Researcher: The target is an ANTAR domain-containing protein from Kribbella, possibly a single domain of it: MAQELAEVGRLVDGDDVAAVLERFGRRVVATVADCSEAVIVVNSADGPEAVARTGSDEQDEATESALLAAMLEVAGPVSQVLTYAEPHRIRDTMTDPRWPRFSQAALAAGYRSTVWLPLPTSNDLGAAIGLFSAKPNAFDALSYDLVLLFTLHAGVAFDNVQLFTDSRSLIEQLQTALGTRTVIGQAQGIVMRRYGVSADIAQVILARGSQNSNTKLRIVAGDLVKAQEQGSLVTALRRYGLGSGPADAGDEPVGSYA

The starting design is an 81-residue minibinder: SEEERRIREMEEAIDELIEKLAEFFREHEGEEITDDLFRDFLDDAFDEFLEKYPDASDEAIDYYESILDKTFKLVKKLRKL

In silico complex, binder last:
Amino acid sequence: MAQELAEVGRLVDGDDVAAVLERFGRRVVATVADCSEAVIVVNSADGPEAVARTGSDEQDEATESALLAAMLEVAGPVSQVLTYAEPHRIRDTMTDPRWPRFSQAALAAGYRSTVWLPLPTSNDLGAAIGLFSAKPNAFDALSYDLVLLFTLHAGVAFDNVQLFTDSRSLIEQLQTALGTRTVIGQAQGIVMRRYGVSADIAQVILARGSQNSNTKLRIVAGDLVKAQEQGSLVTALRRYGLGSGPADAGDEPVGSYA
Amino acid sequence: SEEERRIREMEEAIDELIEKLAEFFREHEGEEITDDLFRDFLDDAFDEFLEKYPDASDEAIDYYESILDKTFKLVKKLRKL
Repeated sequence: MAQELAEVGRLVDGDDVAAVLERFGRRVVATVADCSEAVIVVNSADGPEAVARTGSDEQDEATESALLAAMLEVAGPVSQVLTYAEPHRIRDTMTDPRWPRFSQAALAAGYRSTVWLPLPTSNDLGAAIGLFSAKPNAFDALSYDLVLLFTLHAGVAFDNVQLFTDSRSLIEQLQTALGTRTVIGQAQGIVMRRYGVSADIAQVILARGSQNSNTKLRIVAGDLVKAQEQGSLVTALRRYGLGSGPADAGDEPVGSYA
Repeated sequence: SEEERRIREMEEAIDELIEKLAEFFREHEGEEITDDLFRDFLDDAFDEFLEKYPDASDEAIDYYESILDKTFKLVKKLRKL
């Protein structure tokens, strides 16, 4: 168990800190009884930001966004942990009176109990991990020894990225990586539908567009998502050299721009 | 690069600390761990770090010591939770 936790926190190639933190969160959820979700929040000059969430593939985006917003409010358990390094436990979101907006958002997301813990990092601004459960009182018997080992390893992984890069840019890199995974998935879906190809082939097409235009993949993906929303997808595809699709018979998509 | 090597060495040092912490908590399972007992453990861990990494930079030493201090403070707070 401790050996498995130690392995989760190790950096792989240094470029994938968001994936390391997400794996860490998933291991916490798998290890801590009745834990349904883990969230890591870091403080920054612009305020606190969530940098890893275990989430599920079947997410109600509105509910998740509302809980995230409540987590980041000044009046809440997360702000207390980030500011004072004091752990906080809400035994029942239905009855705890301290932070009604936070408790209401957590309850609406189906969570009846939560605990928030400081991460031991060198970052003066602070970091925290939150655990959520659908059951009240789920964290009364929590093994703090185990959670301490998790938080220590996550804090060191976070600090190690800081040694490679400016500390302010770390939070931006983590937020970009989290957003990049979402927007690349959306762009894959657009390409799959447009050209009738598998997800693997759509990824190859997007990577080709990135290479052909010397433009980062997330930027290409973001432009395609925006263009789909704005009805200008054909123009965006042509900009990245994707207008003909993958080895298609050279035909332009129906509705080619004139 | 030299920075990548320093990061790997610190990762190894922290892995060793985590193993020592896991063993410490296992050995004291079901017992009260006083502040003095835990501080002695962490002091021993610091001494072992200095012996194993005699070429550690001042920055690496300061970082490791800060991790121990934050670990001590966190454990103290978790016991009140």

What is the site like?

Modeller: It includes a largely hydrophobic helical stretch of the target, from Tyr144 to Phe164, and loops around Pro87 and Pro120. All structures and effects on binding here are computed, not measured. The starting design, our first template, has no reliably predicted placement.

Researcher: What does Lys77→Gly do, in the binder's third helix?

Modeller: With the binder unplaced, Lys77 has no contacts to report. The mutant ranks far higher and becomes the template. It now docks, with Gly77 just grazing the target's Pro87. Removing a long side chain probably lets the helix approach that loop.

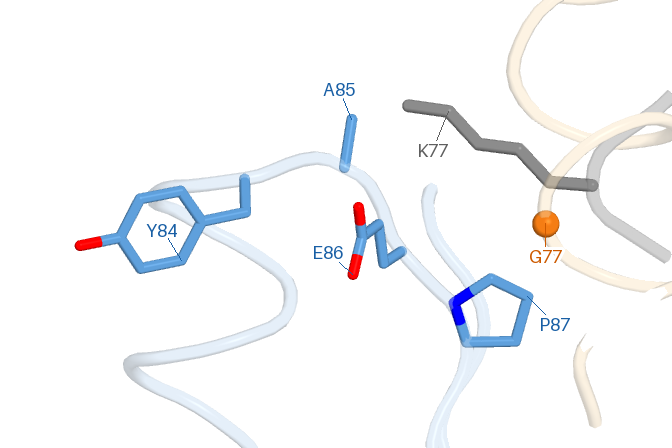
Lys77→Gly, with the old side chain in gray, the new residue in orange and target residues Tyr84 to Pro87 in blue. Only one of the repeated predictions is pictured each time, with dashes for its possible hydrogen bonds; the text follows the consensus of the predictions, so the two can differ.

Researcher: And Glu3→Leu, in the first helix?

Modeller: Glu3 only brushes the target's Ser167. The ranking hardly moves, so the template stays. Leu3 rests against the target's Leu163, but a hydrophobic contact at this end of the helix seems to add little.

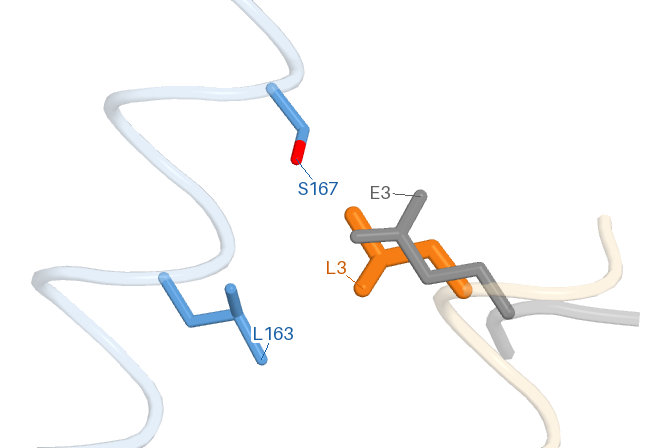
Glu3→Leu beside target Leu163 and Ser167.

Researcher: How does Leu21→Ile fare?

Modeller: Leu21, also in the first helix, lies against the target's Leu148. This mutant ranks lower and is set aside. Ile21 keeps that contact, but the binder shifts: its Lys80 gains a salt bridge to the target's Glu86, while its Ile67 leaves the target's Pro120. Isoleucine branches closer to the backbone, which may disturb how the helix sits.

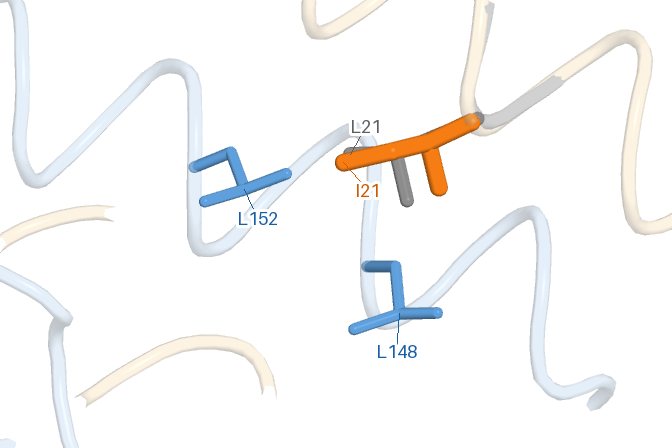
Leu21→Ile near target Leu148 and Leu152, with the old binder laid onto the new pose.

Researcher: What about Leu81→Gln, at the binder's C-terminus?

Modeller: Leu81 nestles against the target's Pro87, His88 and Arg89, and its backbone hydrogen-bonds to Arg89. Glutamine ranks far lower, so leucine stays. The mutant can no longer be placed reliably. Glutamine could in principle make the same backbone bond, so the hydrophobic side chain is probably what anchors this end.

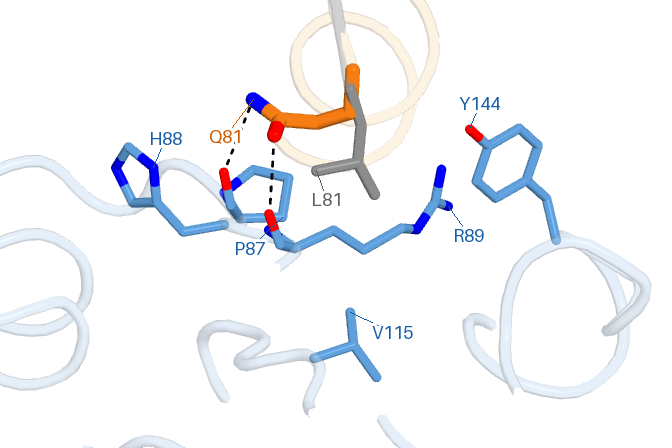
Leu81→Gln with target Pro87, His88, Arg89, Val115 and Tyr144.

Researcher: What happens with Gly77→Leu?

Modeller: Gly77 makes only glancing contact with the target's Pro87. The ranking falls a long way, and the template keeps glycine. The prediction loses its defined binding mode. Since neither charged lysine nor hydrophobic leucine gives one, the likely obstacle is bulk.

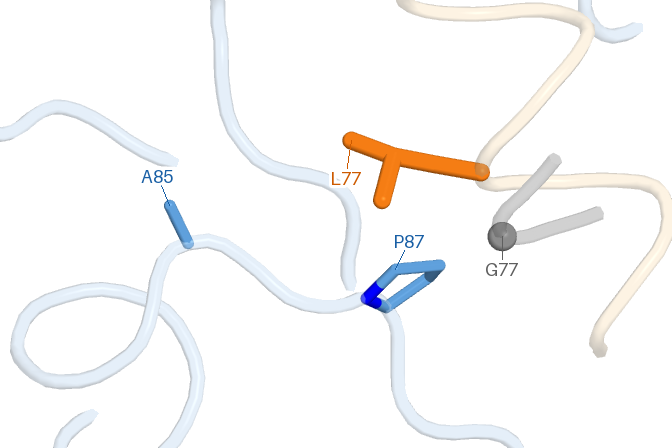
Gly77→Leu next to target Ala85 and Pro87.

Researcher: And Lys70→Arg, in the third helix?

Modeller: Lys70 lies along the target's Pro120 and Thr121 and hydrogen-bonds to the backbone of Thr121 and Asn123. Arginine ranks lower and is not kept. It retains those contacts except the Asn123 bond, but the binder moves, pulling its Ile67 off that loop and its Ile7 off the target's Leu163. The charge is unchanged, so the broader guanidinium group may simply fit the loop less well.

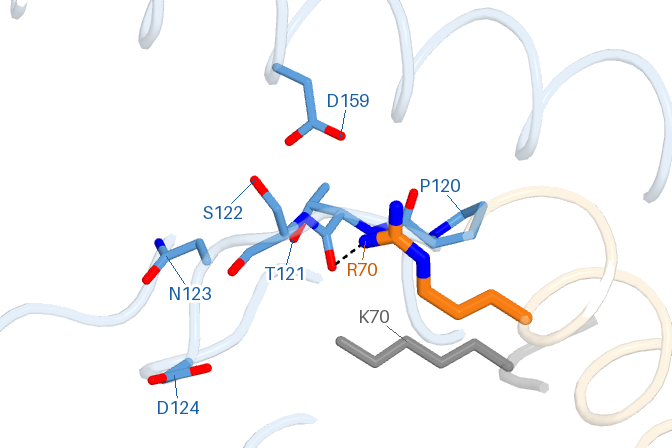
Lys70→Arg with target residues Pro120 to Asp124 and Asp159.

Researcher: How about Leu74→Tyr, one turn along?

Modeller: Leu74 sits against the target's Pro118 and Thr151. With tyrosine the design ranks far lower, and the template is unchanged. No dependable docking remains. A rigid ring with a polar tip is probably too much for the space that leucine fills.

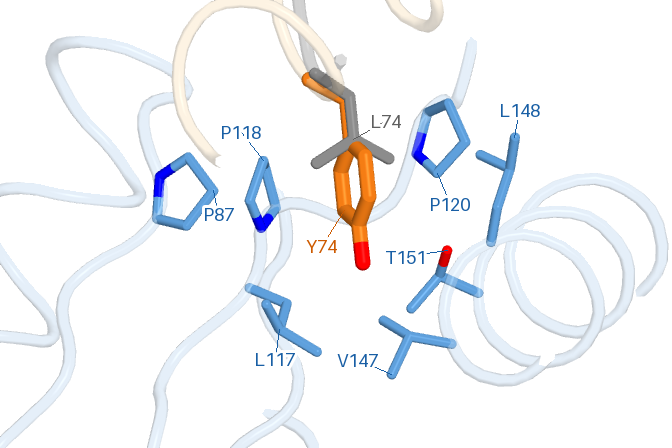
Leu74→Tyr among target Pro87, Leu117, Pro118, Pro120, Val147, Leu148 and Thr151.

Researcher: What does Ile67→Val do?

Modeller: Ile67, on the same helix, leans on the target's Pro120 and Thr121. The two rank about level, so isoleucine stays. Val67, one carbon smaller, gives up both contacts and just skims the target's Leu152. Those loop contacts appear dispensable by themselves, so losing them may not be why Leu21→Ile and Lys70→Arg rank lower.

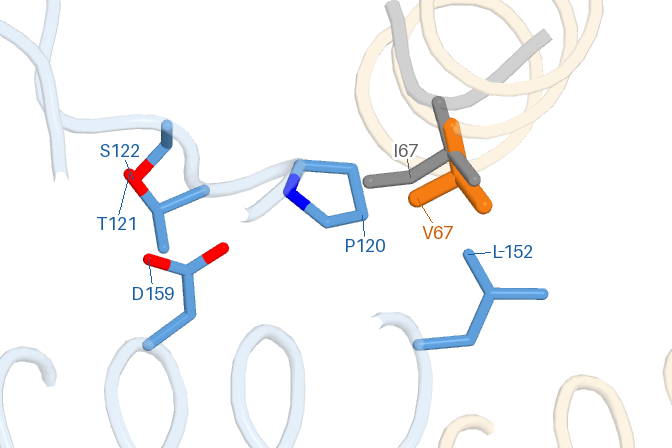
Ile67→Val near target Pro120, Thr121, Ser122, Leu152 and Asp159.

Researcher: And Leu21→Met?

Modeller: The template's Leu21 touches the target's Leu148. There is no real change in rank, and methionine is not adopted. Met21 holds the same contact, although the binder's Ile67 slips off the target's Pro120. A flexible side chain with no branch near the backbone seems to settle here more easily than isoleucine.

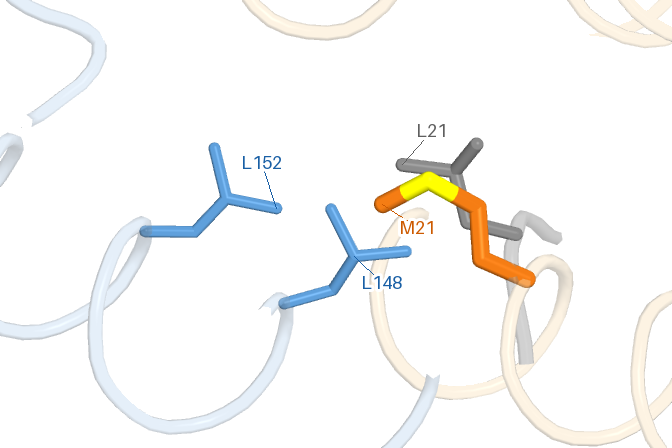
Leu21→Met beside target Leu148 and Leu152.

Researcher: What comes of Leu78→Val, late in the third helix?

Modeller: Leu78 fits among the target's Pro87, Tyr144 and Val147. Valine ranks lower, so the template keeps leucine. Val78 still meets Pro87 and Tyr144 but no longer reaches Val147. The binder shifts too, and its Ile67 parts from the target's Pro120 and Thr121. The shorter side chain likely underfills this hydrophobic hollow.

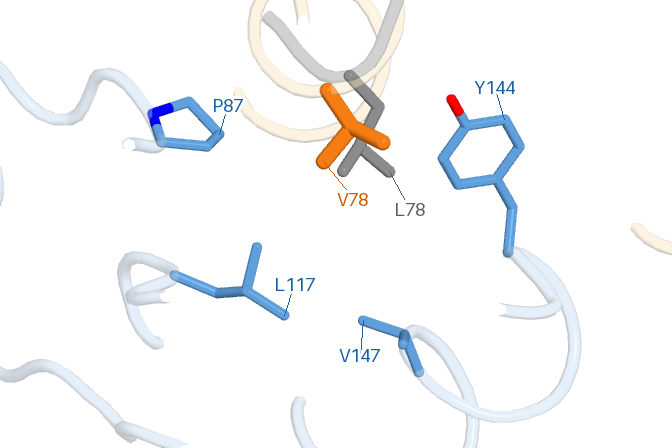
Leu78→Val with target Pro87, Leu117, Tyr144 and Val147.

Researcher: What about Glu3→Arg?

Modeller: Glu3 has just its faint contact with the target's Ser167. The mutant ranks much the same and is not carried forward. Arg3 lightly touches the target's Leu163 and Phe164. Reversing the charge matters little, which suggests a peripheral position.

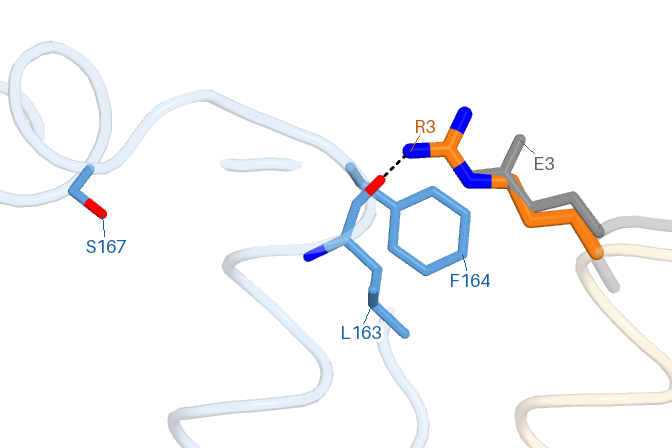
Glu3→Arg near target Leu163, Phe164 and Ser167.

Researcher: And Met10→Asn, in the first helix?

Modeller: Met10 has no consistent contact with the target. This mutant ranks far higher and takes over as the template. Asn10 hydrogen-bonds to the target's Asn160, a natural partner because each amide can both donate and accept.

The third helix's contacts change as well. The binder's Lys73 now touches the target's Ala85 and hydrogen-bonds to the backbone of Tyr84. Its Leu74 gains the target's Pro120, while its Lys70 stops leaning on Thr121. The gain may reflect both the new amide pairing and a better seating of the whole binder.

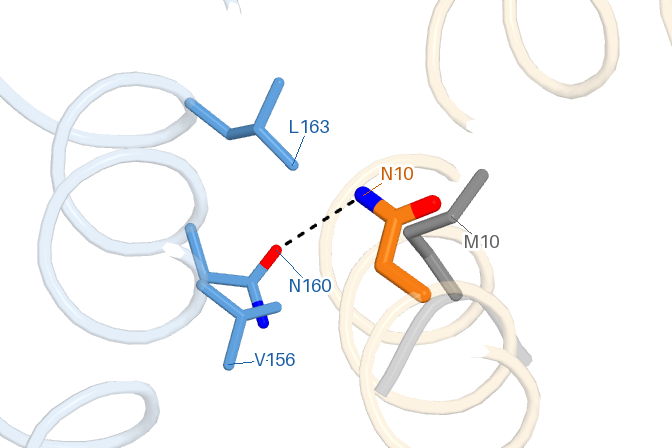
Met10→Asn with target Val156, Asn160 and Leu163.

Researcher: How does Glu3→Arg fare on this template?

Modeller: Here Glu3 rests on the target's Phe164. The ranking is again essentially unchanged, and glutamate stays. Arg3 keeps that contact and adds a hydrogen bond to the backbone of the target's Leu163. A bond at the rim competes with water, which may be why it brings no clear benefit.

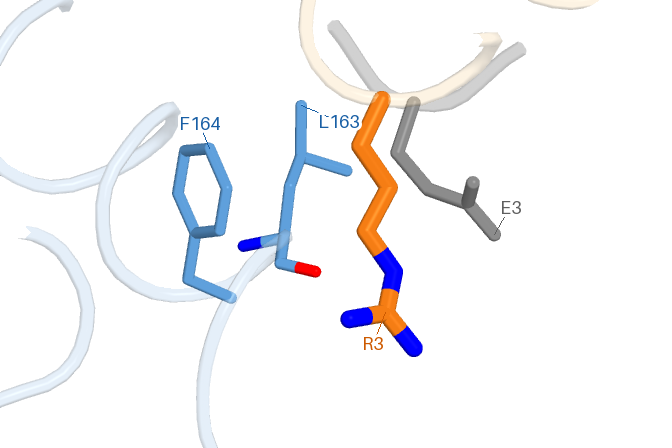
Glu3→Arg beside target Leu163 and Phe164.

Researcher: What does Glu29→Lys do?

Modeller: Glu29 sits in a binder loop, with no lasting target contact. The mutant ranks on a par with the template, which is retained. Lys29 makes no steady contact either, so the charge is probably too far from the target to matter.

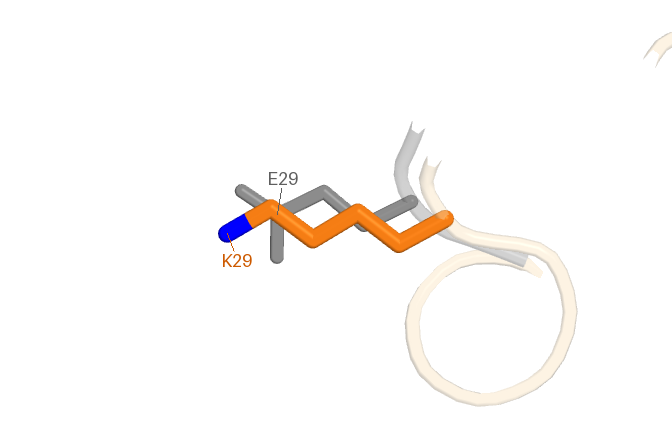
Glu29→Lys, with no target residue close enough to be drawn.

Researcher: And Leu21→His?

Modeller: Leu21 still lies against the target's Leu148. Histidine ranks about the same, so leucine remains. His21 keeps the contact, and the binder's Leu17, Phe25 and Thr71 gain contacts with the target's Leu152, Asp145 and Leu148, respectively. Meanwhile, the binder's Tyr63 loses its hydrogen bond to the target's Asp159, and its Lys73 lets go of the target's Tyr84 and Ala85. These changes may cancel out. Like leucine and methionine, histidine has no branch next to the backbone.

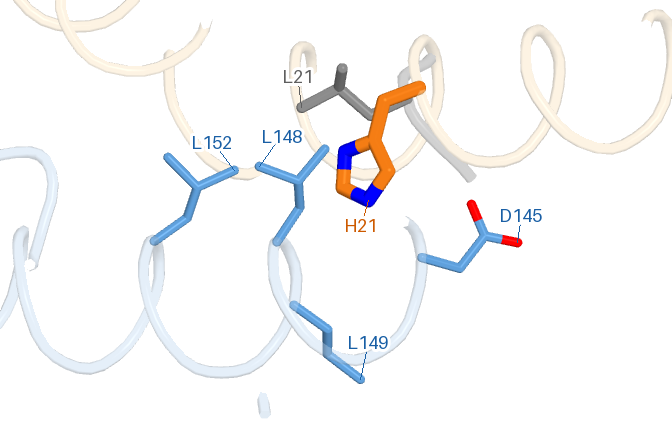
Leu21→His with target Asp145, Leu148, Leu149 and Leu152.

Researcher: Which design comes out best overall?

Modeller: The one carrying Lys77→Gly/Met10→Asn, which ranks far higher than the start and has a confidently predicted interface: SEEERRIRENEEAIDELIEKLAEFFREHEGEEITDDLFRDFLDDAFDEFLEKYPDASDEAIDYYESILDKTFKLVKGLRKL

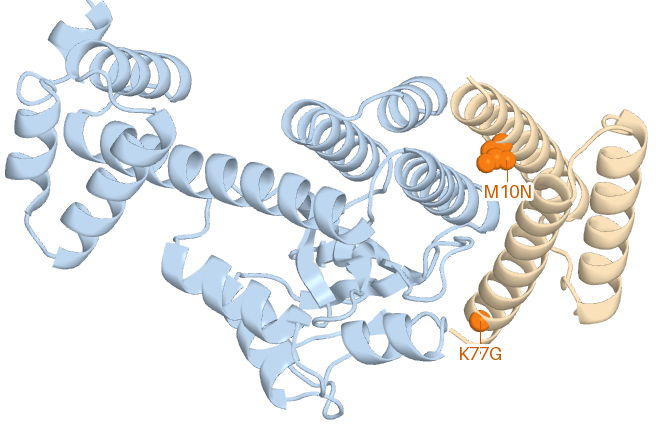
The final complex, with the target pale blue, the binder pale orange and the side chains that differ from the start as orange spheres.

Researcher: So what does this target want from a binder?

Modeller: The predictions favor two helices laid over its hydrophobic surface. On the binder, Ile14, Ile18, Leu21, Phe25 and Val75 together cover the target's Tyr144, Leu148, Leu152 and Val156, though of these only position 21 is varied here. Leucine is favored at binder positions 74, 78 and 81, facing the target's Pro118, Val147 and Pro87–Arg89 stretch, respectively. Glycine at 77 appears to leave room for the target's Pro87.

For polar contacts, they favor Asn10 opposite the target's Asn160 and Lys70 against the backbone of its Thr121 loop. The binder's Glu11 and Tyr63 also pair with the target's Arg10 and Asp159, but their contribution is untested.

They disfavor bulk at binder position 77, tyrosine at 74, shortening at 78, polar glutamine at 81, arginine at 70 and isoleucine at 21. Positions 3, 29 and 67 tolerate the mutations tried, and an added contact alone does not ensure stronger predicted binding.